This site on the DUF2218 domain-containing protein from Corynebacterium cystitidis posed a problem of mixed chemistry. Its largely helical surface sets greasy side chains among histidines and charged groups, so a binder has to cover hydrocarbon without stranding a charge or hydrogen-bonding group away from water.

Target sequence: MSETLTSTARVRTERPARYAKQLASHFSRKLNTHWDSDAARGTIEFPGEGIDGTPTQVDLIASDDVLMMTMTAEPARVEECERIVAMHLIRFGAKDNLQVTWTRSGGSEAHYSVADLEK

Starting nanobody (VHH): EVQLVESGGGLVRAGGSLRLSCAASLRPLDFLDVVFGWFRQDPGKEREFVAAISGLDGRTSYPDSVKGRFTISKDNARNAVYLQMNNLKPEDTAVYYCAVGSLLRFGPESYKYWGQGTQVTVSS

Here is the predicted structure of the unmutated complex.
Amino acid sequence: MSETLTSTARVRTERPARYAKQLASHFSRKLNTHWDSDAARGTIEFPGEGIDGTPTQVDLIASDDVLMMTMTAEPARVEECERIVAMHLIRFGAKDNLQVTWTRSGGSEAHYSVADLEK
Amino acid sequence: EVQLVESGGGLVRAGGSLRLSCAASLRPLDFLDVVFGWFRQDPGKEREFVAAISGLDGRTSYPDSVKGRFTISKDNARNAVYLQMNNLKPEDTAVYYCAVGSLLRFGPESYKYWGQGTQVTVSS
């Protein structure tokens, strides 16, 4: 049984539902996604590697002024999936100067901002 | 249609440098979801990964065999990807290929589009 870990990011923005919808819409072209506009919630699924790989699940919840993102991933995949999600969001919201900090269940963190975008 | 054309290969003495270029046309691929790669291949062997650069954020990756000697870069305005190869060794002799793959897929089969290749020969 492959172990998974949880990683959570709370992104402060005045437009959490807009960004969550934009993320889900972007990834829907290539990945299994779901978006519920009434609930302002969605999911994104990244495939696992090979037949035996466990998919990475990302839950998106928009509320008030926070976009909450919760990722469940294998340890070997978590950093890459965190980066893909965060960097897409940051590029979408570059003018809002969005910042994303993923906090993993083990306590380690990964931080992303507009400074990580290439110029 | 995705098209990749390599150039810049040639003959160079050990310790020398070469800069490879890849002219890329990515239509219909989404630029944010691709990774650009350089691979190399000796006759009769499988292609070897050399370098990658993310279309999303420009983050790069290298195997230990070339780390510190090779640098991948891209120029979005010119639709070009480059491989700067320094301190070349005879074992770097190979045909070098530019490739494009999916950032959203994991595993060895992510690269679907390949150029024709350019020969690099490093003499003693």

Numbering runs sequentially along each chain, not by an antibody scheme. Every structure and binding effect here was computed, and none was measured. Substitutions are always in the binder, and each candidate was built on the running best, initially the starting nanobody.

## Candidate 1: CDR2

Leu56Trp/Asp57Asn replaced a leucine resting on the target's Ile84, Met87 and His88, and an aspartate paired with its Arg83. Given these substitutions, the binder was predicted to bind far worse. No reliable pose emerged. Tryptophan may have been too bulky, and asparagine cannot form a salt bridge.

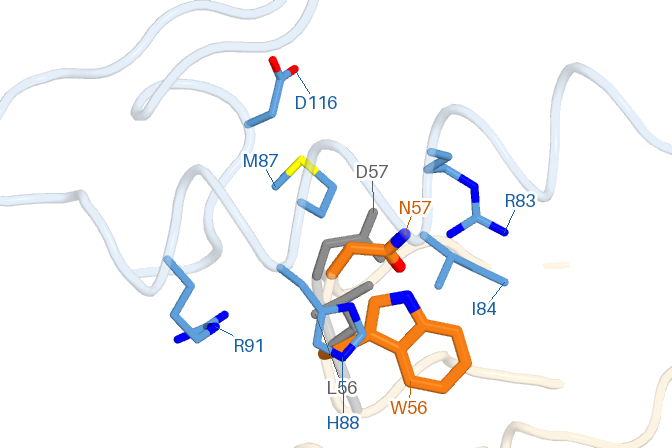
Leu56Trp/Asp57Asn overlaid on the earlier pose near the target's Arg83, Met87 and His88, with old side chains gray, new ones orange and target residues blue. In every panel, a dashed line is a polar contact in that particular model; a bond that most other predictions lack is treated as absent in the text.

## Candidate 2: CDR3

Leu103Gly/Leu104His changed two leucines that touched the target's Ile84, with Leu104 also reaching its Phe27, Lys30 and Leu31. The computed verdict was strongly unfavorable. The binder's placement became uncertain, plausibly because deleting one side chain and making the other polar left this greasy patch poorly covered.

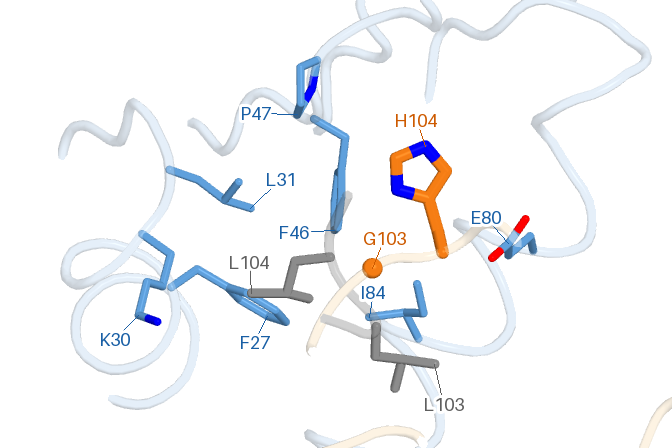
Leu103Gly/Leu104His overlaid on the earlier pose near the target's Phe27, Leu31 and Ile84.

## Candidate 3: CDR2

Asp57Tyr/Arg59Tyr altered both residues facing the target's Arg83: its salt-bridge partner and an arginine lying against it despite their like charges. The pair severely impaired predicted binding. No dependable complex was found. Any relief from repulsion may have been outweighed by losing the acid or crowding in two rings.

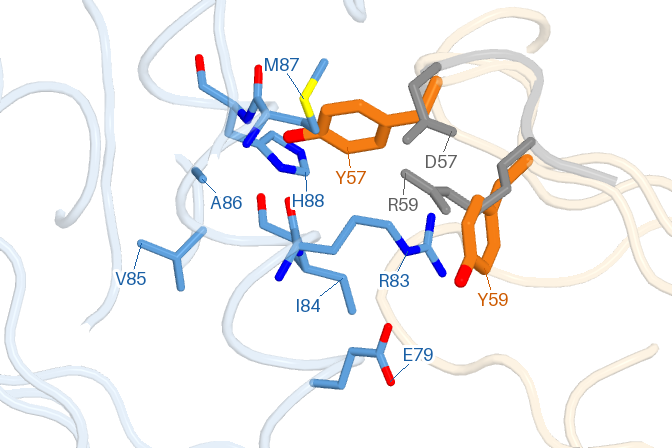
Asp57Tyr/Arg59Tyr overlaid on the earlier pose around the target's Arg83 and Met87.

## Candidate 4: CDR1 and CDR3

In Leu32Phe/Arg105Tyr/Gly107Arg, the old leucine lay against the target's His88 and Arg91, Arg105 had no lasting contact, and Gly107 grazed the target's Glu49. These changes increased the predicted affinity, and all were carried forward.

Phe32 rested on the target's Arg91, while Tyr105 brushed its Lys30 and Pro47 and Arg107 its Gly50. The binder's Asp30 lost a salt bridge to the target's Arg29. An aromatic face can suit arginine's flat end, but these contacts did not clearly explain the gain.

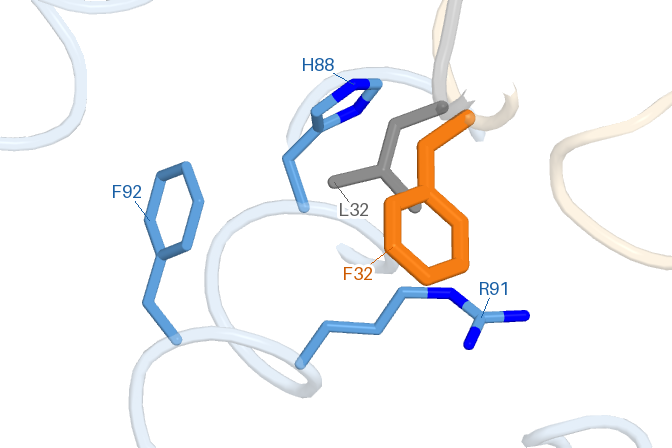
Leu32Phe beside the target's His88, Arg91 and Phe92.

## Candidate 5: CDR1

Leu29Tyr/Asp33Asn changed a leucine that skimmed the target's Lys30 and an aspartate hydrogen-bonded to its His26 and His88. According to the prediction, the variant bound far worse than the running best. Its pose was unresolved. Asparagine swaps an accepting oxygen for a donor, which may have mismatched the histidines, though the tyrosine could also have interfered.

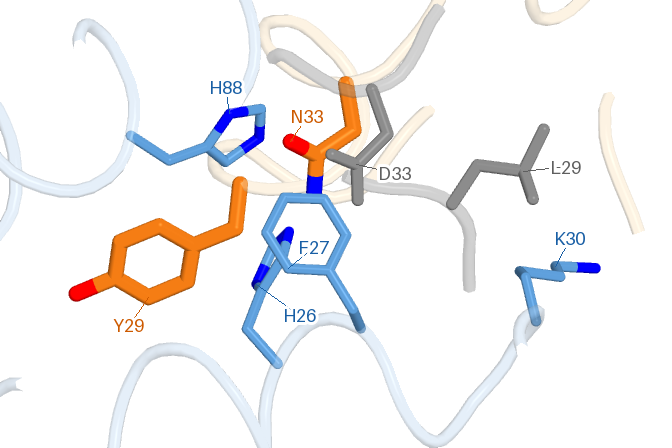
Leu29Tyr/Asp33Asn overlaid on the earlier pose near the target's His26, Lys30 and His88.

## Candidate 6: CDR1 and CDR3

Asp30Tyr/Phe32Ser/Leu104Ile replaced residues resting, respectively, on the target's His26, its Arg91, and its Phe27, Lys30 and Leu31. With these, the binder was expected to bind much worse. It had no trustworthy placement. Serine gives up a broad packing surface and isoleucine branches closer to the backbone, so several fits may have suffered together.

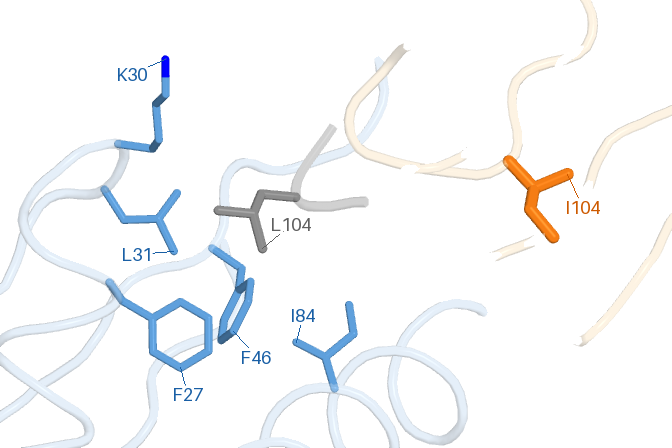
Leu104Ile overlaid on the earlier pose among the target's Phe27, Lys30 and Leu31.

## Candidate 7: CDR2

Leu56Val/Arg59Lys shortened the leucine now lying on the target's Arg83, Ile84 and Met87, and exchanged the arginine beside Arg83. The predicted verdict was heavily unfavorable. No convincing pose formed. Valine may have fallen short of the helix, while lysine kept the like charge.

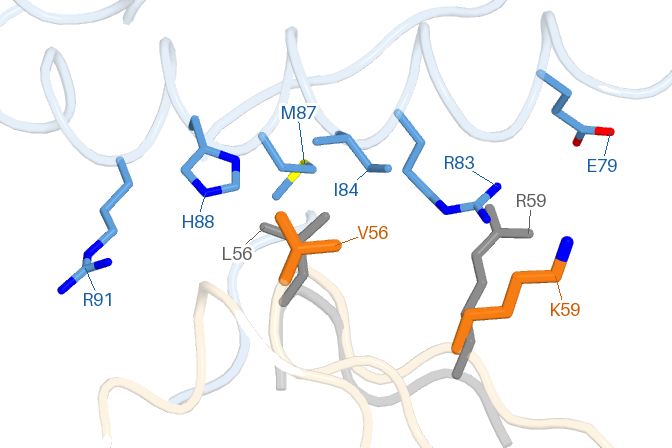
Leu56Val/Arg59Lys near the target's Arg83, Ile84 and Met87.

## Candidate 8: CDR1 and CDR3

Pro28Ala/Phe106Leu removed a proline grazing the target's Arg29 and a ring nestled against its Arg77, Glu80, Cys81 and Ile84. This was predicted to impair binding. Ala28 made no lasting contact, and Leu106 kept only the target's Arg77 and Glu80. Reduced coverage is a plausible cause, though losing proline may also have loosened CDR1.

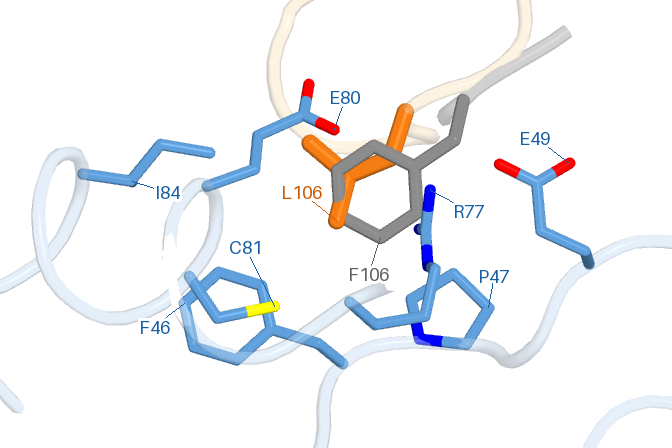
Phe106Leu beside the target's Arg77, Glu80, Cys81 and Ile84.

## Candidate 9: CDR1

Phe32His/Asp33Asn altered the ring on the target's Arg91 and the acid bonded to its His26 and His88. Modelled affinity fell sharply, and no credible pose remained. Asp33Asn had now featured in two steep losses, suggesting that the carboxylate mattered, although it was never changed alone.

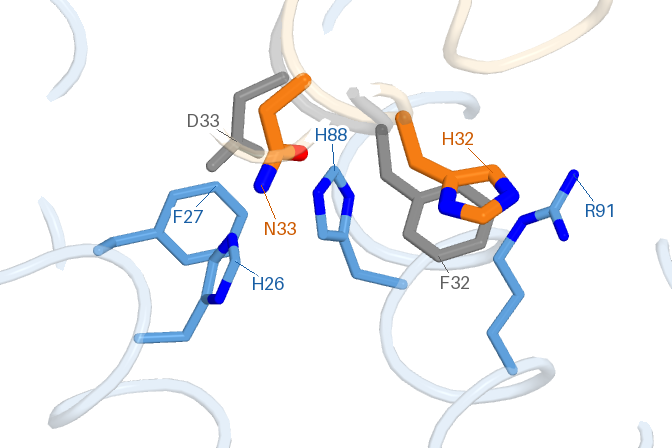
Phe32His/Asp33Asn overlaid on the earlier pose near the target's His26, His88 and Arg91.

## Candidate 10: CDR1 and CDR2

Pro28Arg/Leu56Ile changed the proline near the target's Arg29 and the leucine on its Arg83, Ile84 and Met87. The prediction placed this variant far below the running best.

Arg28 found no steady partner, and Ile56 lay on the target's Met87 and His88. In CDR3, Leu104 lost the target's Phe27 and Lys30, and Phe106 lost its Cys81. That wider loosening may explain the drop, but either substitution could have caused it.

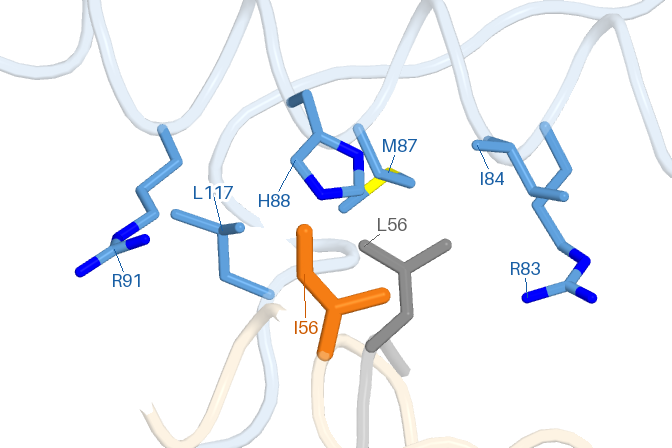
Leu56Ile beside the target's Ile84, Met87 and His88.

## Candidate 11: All three CDRs

Leu29Trp/Asp57Gln/Leu103Tyr replaced the partner of the target's Arg83 and two leucines in light contact, Leu29 with its Lys30 and Leu103 with its Glu80 and Ile84. So altered, the binder was expected to bind far worse. Its position could not be settled. Neutralizing the acid may have been costly, and the larger rings may not have fitted.

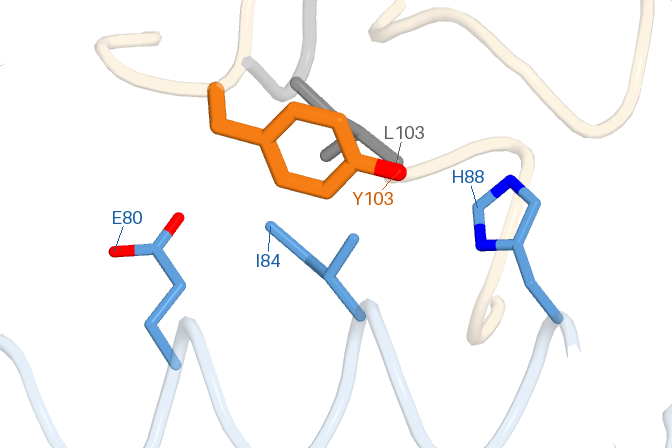
Leu103Tyr overlaid on the earlier pose near the target's Glu80, Ile84 and His88.

## Candidate 12: CDR2 and CDR3

Leu56Pro/Asp57Glu/Leu104Asp changed the residues on the target's Arg83, Ile84 and Met87, and the leucine on its Phe27, Lys30 and Leu31. The computed verdict was very unfavorable, with no reliable complex. Glutamate preserved the charge, but proline constrains the backbone, and aspartate at 104 would likely be costly to bury against hydrocarbon.

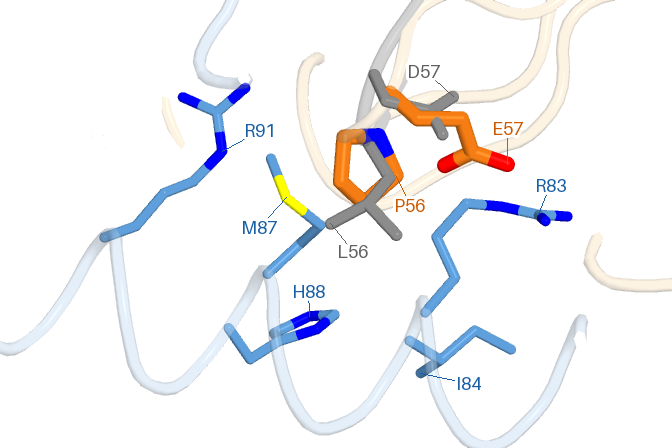
Leu56Pro/Asp57Glu overlaid on the earlier pose near the target's Arg83, Ile84 and Met87.

## Candidate 13: CDR2 and CDR3

Arg59His/Phe106Tyr replaced the positive charge beside the target's Arg83 and added a hydroxyl to the ring on its Arg77, Glu80, Cys81 and Ile84. The pair was predicted to improve binding greatly, and this candidate became the running best.

The pose shifted, with His59 against the target's Arg83 and Tyr106 against its Glu80. Phe32 gained the target's His26 and Phe92, and Asp33 pressed against its His88. Leu56 left the target's Arg83 and Ile84, while Leu104 moved to its Phe46 and Pro47. Mostly neutral histidine may have eased repulsion and allowed this reseating, but neither substitution was isolated.

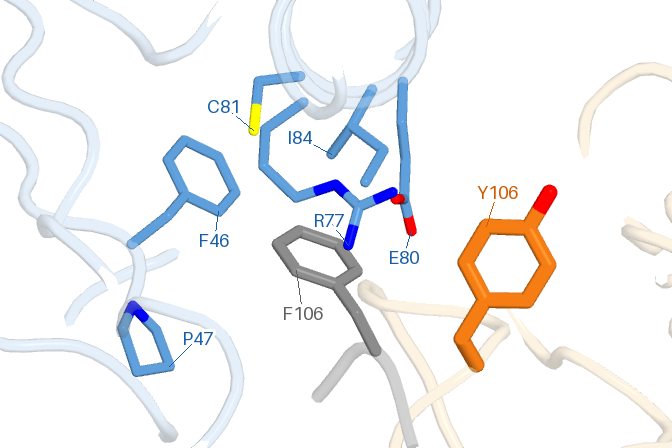
Phe106Tyr near the target's Arg77, Glu80 and Ile84.

## Candidate 14: CDR1 and CDR2

Phe32Glu/Gly55Asn/Leu56Tyr changed the ring among the target's His26, His88, Arg91 and Phe92, a glycine grazing its Glu118, and the leucine on its Met87, His88, Arg91 and Leu117. These substitutions greatly decreased the predicted affinity.

Glu32 only brushed the target's Arg91, and Asn55 its Glu118. Tyr56 lay on the target's Ile84, Met87 and His88 but lacked leucine's backbone hydrogen bond to Glu118. A new salt bridge from the binder's Asp30 to the target's Lys30 apparently could not repay the lost packing.

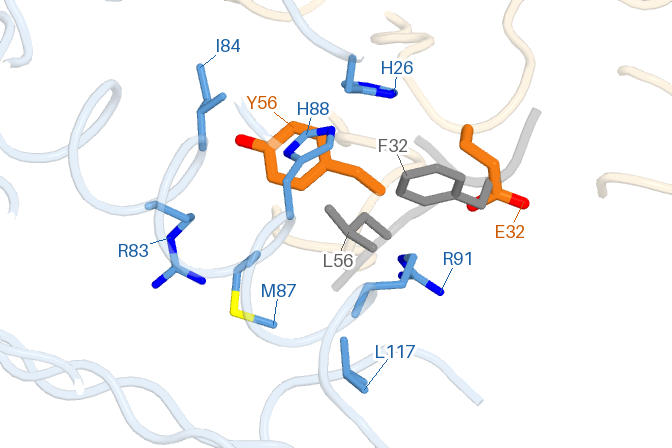
Phe32Glu/Leu56Tyr near the target's His26, Met87, His88 and Arg91.

## Candidate 15: CDR3

Leu104Phe/Tyr106Phe enlarged the leucine on the target's Phe46 and Pro47 and removed the hydroxyl from the ring on its Glu80. The variant was predicted to bind far worse than the running best.

The pose moved again. Phe104 met the target's Phe27, Lys30, Leu31 and Ile84, and Phe106 its Arg77, Glu80 and Ile84, much like the starting arrangement. Phe32 lost the target's Phe92 and Leu56 its Arg91, so local packing seemingly came at the other loops' expense.

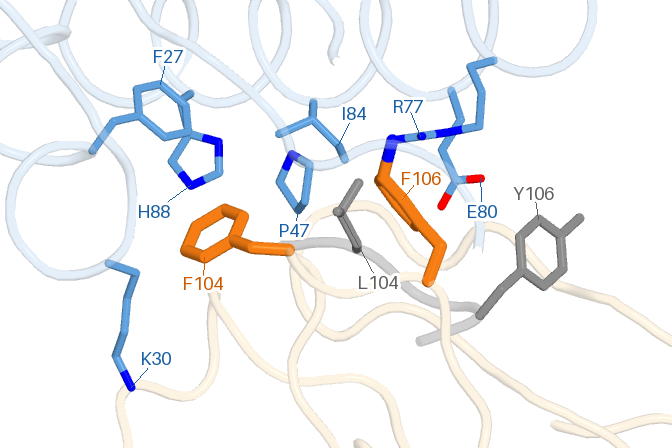
Leu104Phe/Tyr106Phe near the target's Phe27, Arg77, Glu80 and Ile84.

## Candidate 16: CDR3

Leu103Ile/Lys112Asp reshaped a leucine now on the target's Phe27, Lys30 and Leu31, and reversed the charge of a lysine with no steady contact. With this pair, the binder was predicted to bind better, and both substitutions were kept.

Ile103 retained the target's Phe27 and Lys30, Asp112 formed a salt bridge with that lysine, and Tyr105 gained the target's Ile84. Charge pairing is an attractive explanation, though isoleucine may have contributed.

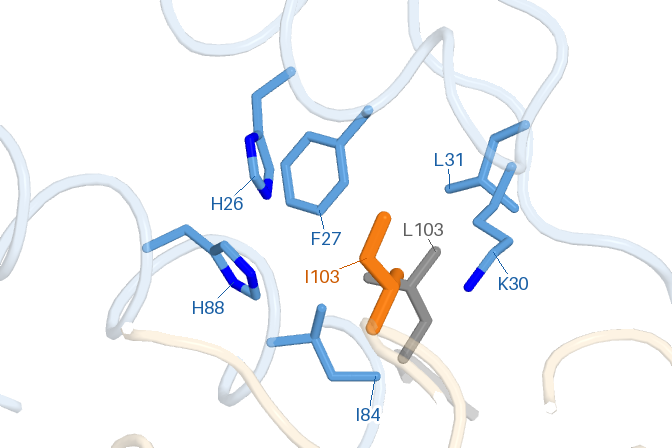
Leu103Ile beside the target's Phe27, Lys30 and Leu31.

## Candidate 17: CDR1 and CDR2

Phe32Leu/Leu56Ile changed the ring between the target's His26, His88, Arg91 and Phe92 and the leucine spanning its Met87, His88, Arg91 and Leu117. The predicted verdict was about neutral, so the running best stayed.

Leu32 touched the target's Arg91 and Glu118, while Ile56 kept its Met87, His88 and the backbone bond to Glu118. Asp33 lost its histidine hydrogen bonds, perhaps offset by Ile103 reaching the target's His26 and Leu31. Isoleucine at 56 thus seemed tolerable here, unlike in the setting of candidate 10.

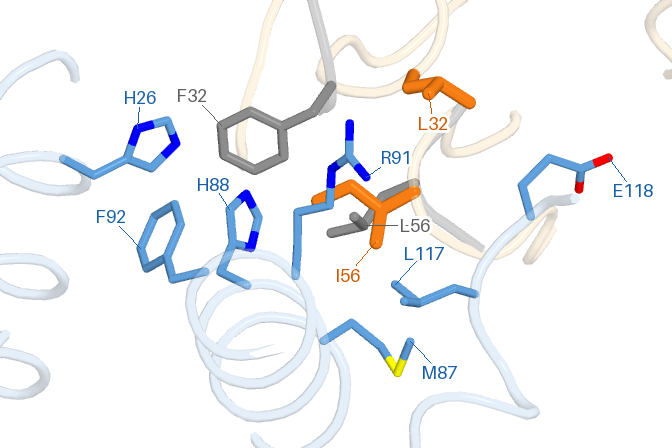
Phe32Leu/Leu56Ile near the target's Met87, His88, Arg91 and Glu118.

## Candidate 18: CDR2 and CDR3

Leu56Tyr/Gly101Leu enlarged that same leucine and a glycine skimming the target's Lys30. This badly impaired modelled binding. Leu101 made no lasting contact, and the pose shifted, putting Tyr56 on the target's Arg83, Ile84 and Met87 without the Glu118 backbone bond. Phe32 exchanged the target's His26 and Phe92 for its Met87 and Leu117. Either added bulk may have displaced the binder.

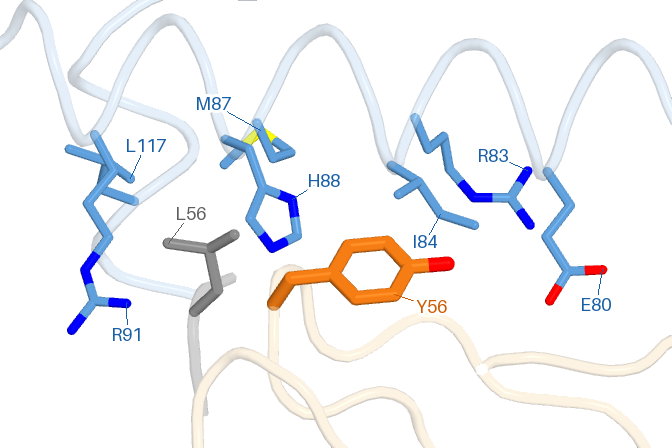
Leu56Tyr near the target's Arg83, Ile84 and Met87.

## What the predictions favored

Candidate 16 was best overall, with a confidently modelled interface and far better predicted binding than the start. It carried Leu32Phe/Arg59His/Leu103Ile/Arg105Tyr/Phe106Tyr/Gly107Arg/Lys112Asp.

Final sequence: EVQLVESGGGLVRAGGSLRLSCAASLRPLDFFDVVFGWFRQDPGKEREFVAAISGLDGHTSYPDSVKGRFTISKDNARNAVYLQMNNLKPEDTAVYYCAVGSILYYRPESYDYWGQGTQVTVSS

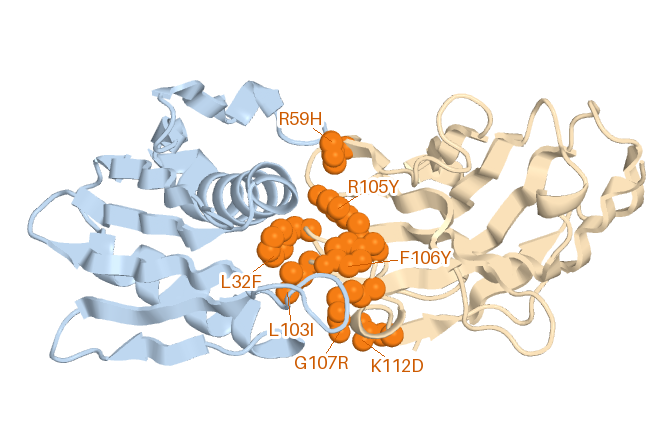
The final complex, with the target pale blue, the binder pale orange and side chains differing from the start as orange spheres.

Because substitutions always came in groups, individual preferences remain inferences. In CDR1 and CDR2, the predictions favored hydrophobic residues against the target's Met87, His88, Arg91 and Phe92: Phe32 and Leu56, with leucine and isoleucine tolerated together in their places. In CDR3, they favored aliphatic Ile103 and Leu104 over the target's Phe27, Leu31 and Phe46, and Tyr105 and Tyr106 along its Arg77, Glu80 and Ile84.

Around that packing, they favored acids facing the target's histidines and positive charges: Asp33 at His26 and His88, Asp57 at Arg83, and Asp112 at Lys30. His59 sat beside the target's Arg83 in place of a like charge, while the binder's Lys74 and CDR2 backbone held the target's Glu118.

The predictions argued against combinations that removed the aspartates at 33 or 57, put polar residues at 32 or 104, or gave position 56 an aromatic ring, valine or proline.